An isoleucine on a helix of the target sits at the centre of this site, with leucines and a nonpolar loop to one side and a cluster of acidic residues to the other. The target is YceD, the large ribosomal RNA subunit accumulation protein of Nitrosomonadales, and its partner is a helical minibinder of 85 residues. All structures and binding outcomes here are computed estimates, and none has been measured.

Target sequence: MEMNHINNIDFAKRLQTLEGEVPFDALQRLNALLAMDGVNAQSKIKYQLVGQIQKYQLPSLHLYIDASLPMLCQRCLESMQIPIKLQFDYVISAEMPESLDAIDDMDWVEASVDMDLQALIEDELLIALPIAPVHASLCKQLKFETGEKVNPFSVLKSLKKD

Starting binder: QSEEIKKLAEKVLDLMPKLEKLAKELGDPDAVKFVRQLPKLLLALSEGGGTVSEKRVLEKMEDIYEFVSDMLEEYEKKEEEKKKQ

A model of the two together, with the target as the first chain:
Amino acid sequence: MEMNHINNIDFAKRLQTLEGEVPFDALQRLNALLAMDGVNAQSKIKYQLVGQIQKYQLPSLHLYIDASLPMLCQRCLESMQIPIKLQFDYVISAEMPESLDAIDDMDWVEASVDMDLQALIEDELLIALPIAPVHASLCKQLKFETGEKVNPFSVLKSLKKD
Amino acid sequence: QSEEIKKLAEKVLDLMPKLEKLAKELGDPDAVKFVRQLPKLLLALSEGGGTVSEKRVLEKMEDIYEFVSDMLEEYEKKEEEKKKQ
């Protein structure tokens, strides 16, 4: 039995639920982007996977991710915890659907007898990472030279997306 | 991994040397550090996608490309203003 691999069609058809927490050392691609020396008691990657059957007998998955990831603030270069809460609905099929009324606003996963759940969670977290993370509130930084010059933090803040 | 993912990652990487040069010339160390970290994210996204759909990865890479393009444009404007002074 592989703890992180599931038959996703069977999981969905049997309406199973799986909950857990992914250890950081299991996610090598994600860890390369994290401030791992900033891992603390608040750092977590929790998930819930729920199998469902949608309209037209479509097997599907609901994935909930509740994570707090240590990253370096791009303004002050100190570690901070980035909260990431995500929900996804996947239709399961052998090929990506071309057009379906029942799957509007759903994602797709390939049907598999051994879907790697940790890889799915890692992929979704990598997609969700902020491109240029900064503290939600103003953090201390070196004084900028005054006058008409643009503040470097202001440039990064104005360009920040997600 | 699809050819589209590879091509879009290359488009982002093609912009990086000019952005790094401008960030250094304008004395913006936060931008230089950001530019040097970005290839790690592009690699991680490119190595994924076996489970998540290619469309999702491409959308994120397009967001990254737009972010880098906007940052480059802002620095080009600042360099032009600096030369006029």

That isoleucine is the target's I127. The binder's second helix lies against it and the target's L33 and L126, while the third helix runs from the target's D107 and E124, past I131, to V155 and L159. Each round alters the current lead, the best design so far, and is compared with it.

## Round 1: T51G+V52I

In the loop between these helices, the binder's T51 rests on the target's L120, and V52 lies against the target's D123 and E124. For T51G+V52I, predicted binding is about steady, and the starting design remains the lead.

G51 only grazes the target, while I52 extends to the target's I127 and the binder's G50 gains a backbone hydrogen bond to D123. Losses and gains may cancel, though neither change is tested alone.

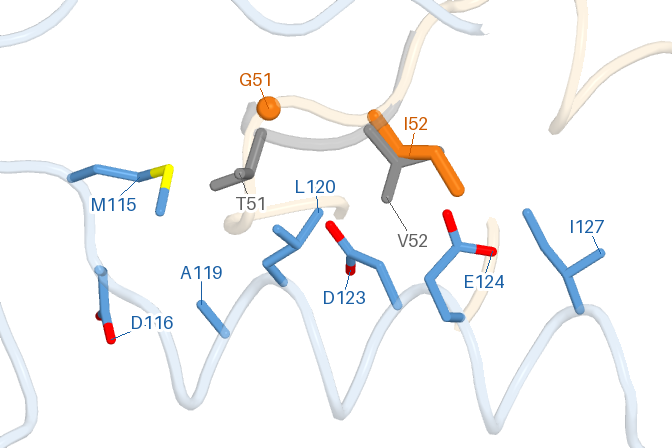
T51G+V52I near the target's L120, D123, E124 and I127, with old side chains in gray, new ones in orange and target residues in blue. These views use one predicted model apiece and draw its polar contacts as dashes; the description keeps to bonds found in a majority of the models.

## Round 2: E47Y+D70Y

The binder's E47, on the second helix, brushes the target's R29, and D70, on the third, meets the target's L159. With E47Y+D70Y, the binder is predicted to hold the target less firmly, and the pair is dropped.

The tyrosines touch the same partners as the acids they replace, so the contacts do not explain the decline.

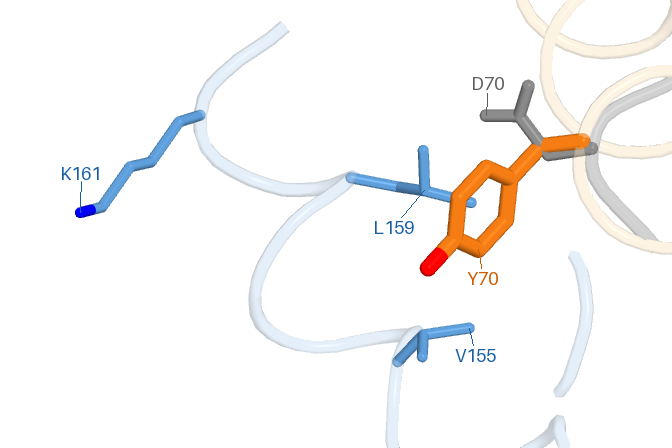
D70Y beside the target's V155, L159 and K161.

## Round 3: R56M+K60R

Both changes fall on the third helix. The binder's R56 lies against the target's F88 and forms salt bridges with D107 and E124. Its K60 rests on the target's I127 and hydrogen-bonds to the backbone of I127 and L129. Against the current lead, R56M+K60R is computed to be far worse and is discarded.

No reliable bound arrangement emerges. Methionine cannot form salt bridges, and arginine's broad tip may fit poorly where lysine's compact one sits, but either change could be responsible.

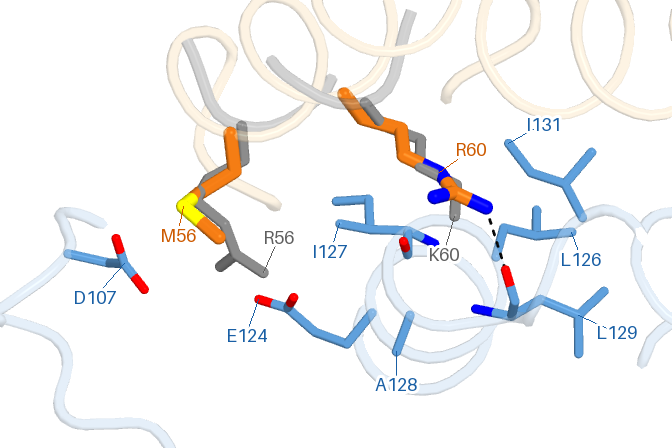
R56M+K60R with the target's D107, E124, I127 and L129.

## Round 4: L45F

The binder's L45, on the second helix, nestles against the target's L126 and I127. For L45F, predicted binding is lower, so leucine stays.

Phenylalanine reaches the same residues, but the binder's G49 loses its backbone hydrogen bond to the target's D123, and its Y75 leaves the target's V155. The ring probably needs more room than this spot offers and nudges other parts of the binder away.

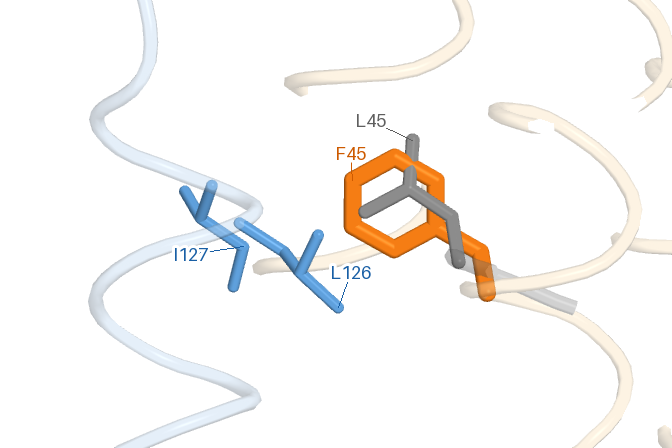
L45F against the target's L126 and I127.

## Round 5: R56L

This round changes only the binder's R56, the partner of the target's F88, D107 and E124. With R56L, the binder is expected to hold the target far less firmly, and arginine is retained.

Leucine still touches D107, but the salt bridges and the contact with F88 are gone. A shorter, neutral side chain appears to be a poor match for this acidic patch, which also fits the methionine result in round 3.

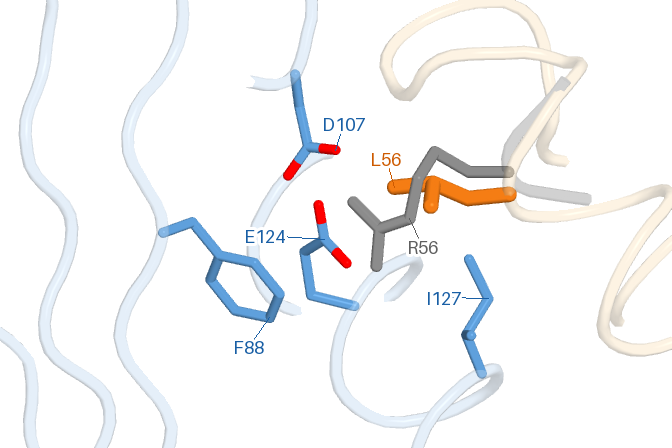
R56L among the target's F88, D107, E124 and I127.

## Round 6: L45Y

Tyrosine now replaces the binder's L45, which sits on the target's L126 and I127. The prediction puts L45Y far below the current lead, and it is set aside.

The model finds no dependable placement for the binder. Tyrosine presumably brings the crowding of phenylalanine and adds a hydroxyl that is costly to bury among nonpolar groups.

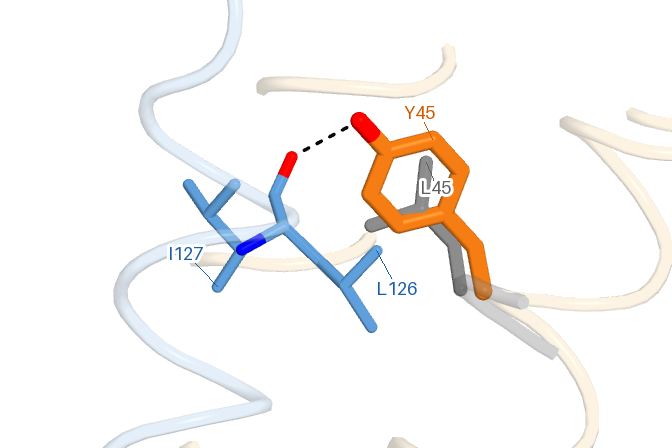
L45Y beside the target's L126 and I127.

## Round 7: E66Y+F67I

On the third helix, the binder's E66 has no consistent partner, whereas F67 spans the target's I131, A132, L159 and K161. For E66Y+F67I, computed binding is lower, and neither change is kept.

Y66 also finds no regular partner, and I67 merely skims I131. Losing the ring's reach between the target's loop and L159 is the likelier cause, although the pairing leaves this unproven.

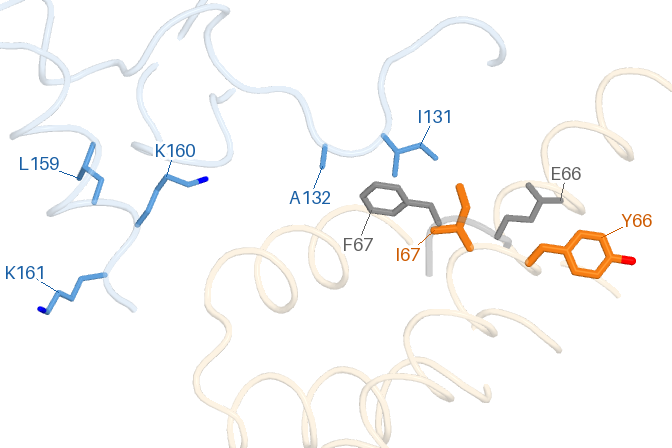
E66Y+F67I near the target's I131, A132, L159 and K161.

## Round 8: L45I

The binder's L45, in contact with the target's L126 and I127, is exchanged for its isomer. With L45I, the binder is predicted to hold the target more firmly, and this design becomes the current lead.

I45 touches L126 but no longer I127, so added contact does not explain the gain. Taken with the phenylalanine and tyrosine results, it suggests a tight space that suits a compact aliphatic side chain, branched close to the backbone.

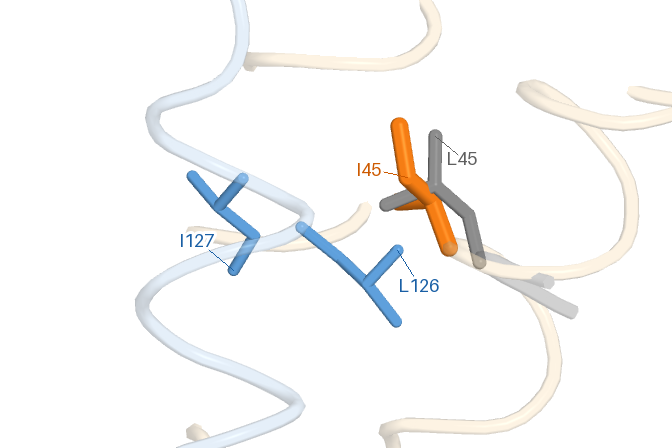
L45I next to the target's L126 and I127.

## Round 9: F34H+K78I

In the current lead, the binder's F34, on the second helix, lies among the target's Q74, I131, A132, F153 and L156. Its K78, far along the third helix, hydrogen-bonds to the target's S154. F34H+K78I comes out better in the prediction, and both changes join I45 in the lead.

H34 retains Q74, A132 and F153, and I78 settles on the target's P152. Elsewhere the binder's T51 gains the target's V109, while its D28, F67 and D70 lose P152, L156 and L159, respectively. Histidine may suit the polar Q74, and isoleucine the nonpolar proline, but the credit cannot be divided.

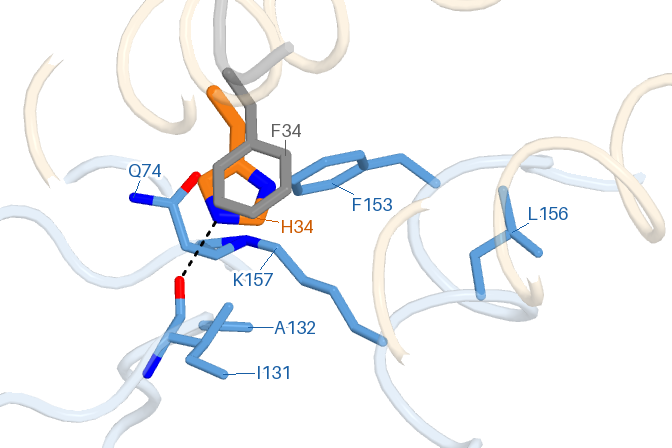
F34H among the target's Q74, I131, A132, F153 and L156.

## Round 10: A44W

The binder's A44, on the second helix, touches the target's L126 and hydrogen-bonds through its backbone to the target's R29. For A44W, predicted binding is far lower, so alanine stays.

Tryptophan lies against R29, without the hydrogen bond or the L126 contact. Some new contacts form, but the binder's D30, H34 and L41 part from the target's L77, A132 and I131, respectively. The large ring seems to lever the helix out of its seat.

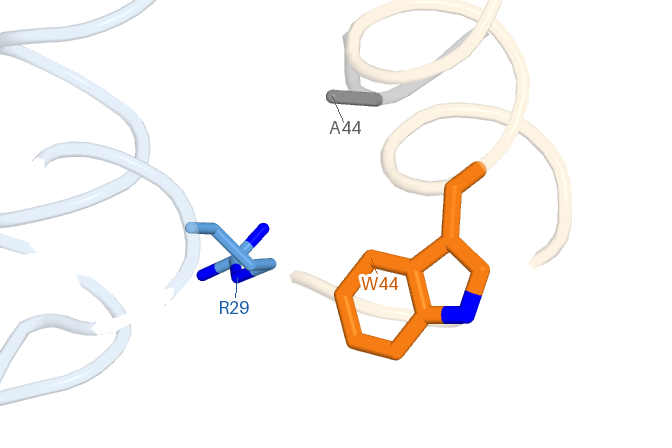
A44W beside the target's R29, with the old binder laid onto the new pose.

## Round 11: K60Y

The binder's K60 lies across the target's I127 and donates hydrogen bonds to the backbone of I127 and L129. With K60Y, the modelled binder holds the target far less firmly, and the lead is unchanged.

Tyrosine touches I127 and I131 and still bonds to L129, but the bond to I127 is lost. Neighbouring contacts reshuffle, with the binder's I45 leaving the target's L126. Lysine's flexible chain and small charged tip probably fit these backbone carbonyls in a way that neither tyrosine nor arginine reproduces.

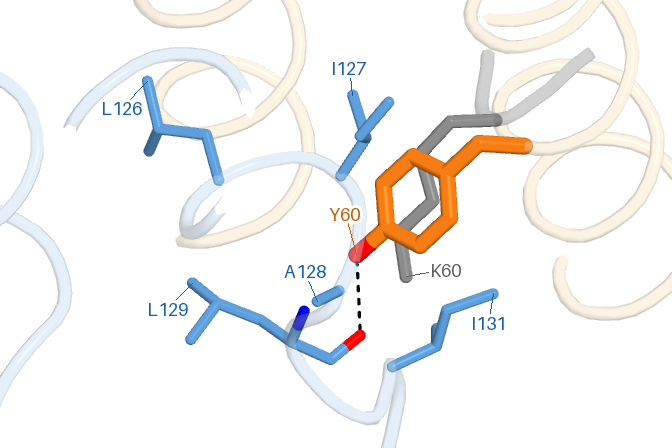
K60Y with the target's I127, L129 and I131.

## Round 12: A44L

Leucine replaces the binder's A44, the neighbour of the target's R29 and L126. Compared with the current lead, A44L is predicted to be far worse and is not carried forward.

L44 reaches the target's R29, L33 and L126, yet the backbone hydrogen bond disappears. The binder's L41 loses the target's I131, and its T51 trades V109 and L120 for a hydrogen bond to D123. As with tryptophan, extra bulk appears to prevent the close approach that alanine allows.

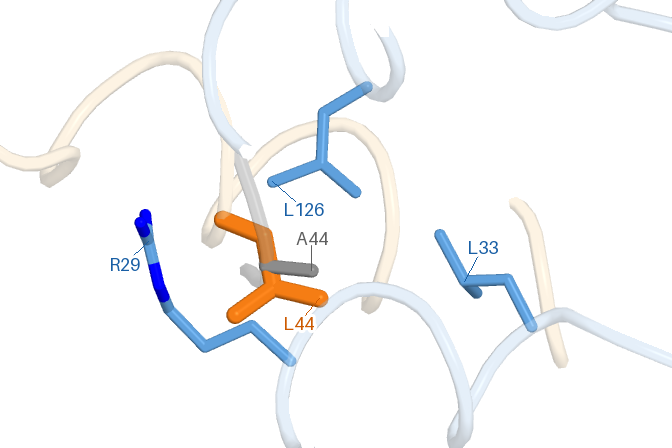
A44L among the target's R29, L33 and L126.

## Round 13: K40N+E74I

The binder's K40, on the second helix, grazes the target's L33, and E74, on the third, rests on the target's L156 and L159. For K40N+E74I, expected binding is lower, and the pair is dropped.

N40 remains marginal, and I74 touches V155 and L156 instead of L156 and L159. Isoleucine looks well suited to that nonpolar surface, and the contacts give no clear reason for the result.

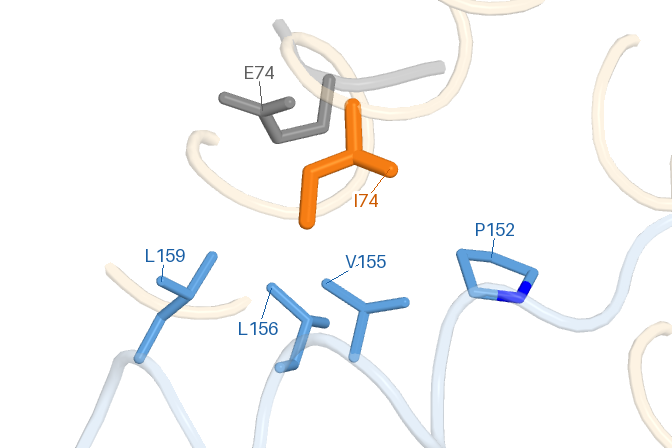
E74I near the target's V155, L156 and L159.

## Round 14: L41H

The binder's L41, on the second helix, sits between the target's L33 and I131. With L41H, the binder is predicted to hold the target more firmly, and histidine enters the lead.

H41 keeps L33, touches L129 in place of I131 and hydrogen-bonds to the backbone of the target's L126. The binder's F67 also regains the target's L159. The likely advantage is that imidazole can lie against leucines while satisfying a backbone carbonyl among them.

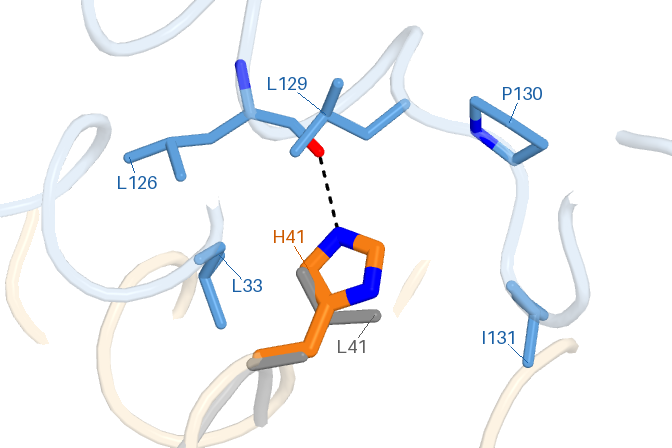
L41H among the target's L33, L126, L129 and I131.

## Round 15: E47P

The binder's E47, near the end of the second helix, makes only glancing contact with the target's R29. The calculation places E47P below the current lead, and glutamate stays.

Proline has no stable partner, and the binder shifts. Its T51 and V52 gain contact with the target's D123, but G49 loses its backbone hydrogen bond there, and T51 and F67 leave the target's V109 and L159, respectively. Proline may distort the helix end and the following loop. Lost charge near R29, shared with round 2, could also contribute.

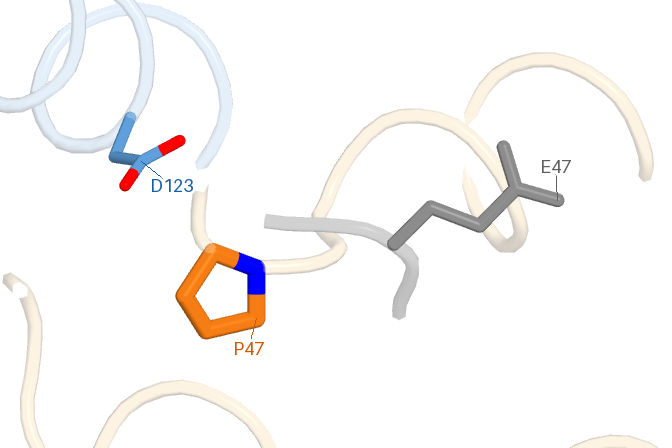
E47P and the target's D123, with the old binder laid onto the new pose.

## The resulting design

The best design is that of round 14, carrying F34H+L41H+L45I+K78I. Its interface is modelled with confidence, and its predicted binding is far better than the starting binder's.

Final binder: QSEEIKKLAEKVLDLMPKLEKLAKELGDPDAVKHVRQLPKHLLAISEGGGTVSEKRVLEKMEDIYEFVSDMLEEYEKIEEEKKKQ

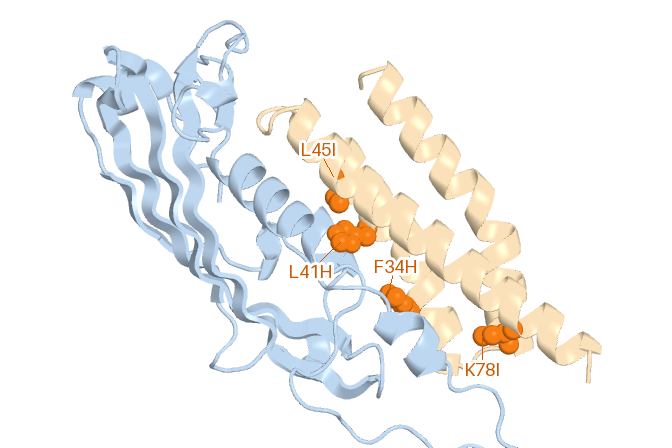
The whole final complex, with the target in pale blue, the binder in pale orange and the side chains that differ from the start as orange spheres.

The predictions favor a binder that reaches the target's backbone and acidic patch while fitting closely around L126 and I127. On the binder's third helix, that means arginine at 56 for the target's D107 and E124, lysine at 60 for the backbone of I127 and L129, and probably an aromatic ring at 67 to span I131, A132 and L159.

On the binder's second helix, they favor histidine at 41 to bond with the backbone of the target's L126, alanine at 44 to allow a close approach to R29, and isoleucine at 45. Histidine at 34 and isoleucine at 78 are supported only as a pair, and in the final model I78 rests on the target's V150.

The changes to avoid, by these predictions, are bulk at binder position 44, aromatic rings at 45 or 60, a neutral aliphatic side chain at 56 and proline at 47. A larger side chain that touches more of this target can still cost the hydrogen bonds that appear to hold the binder in place.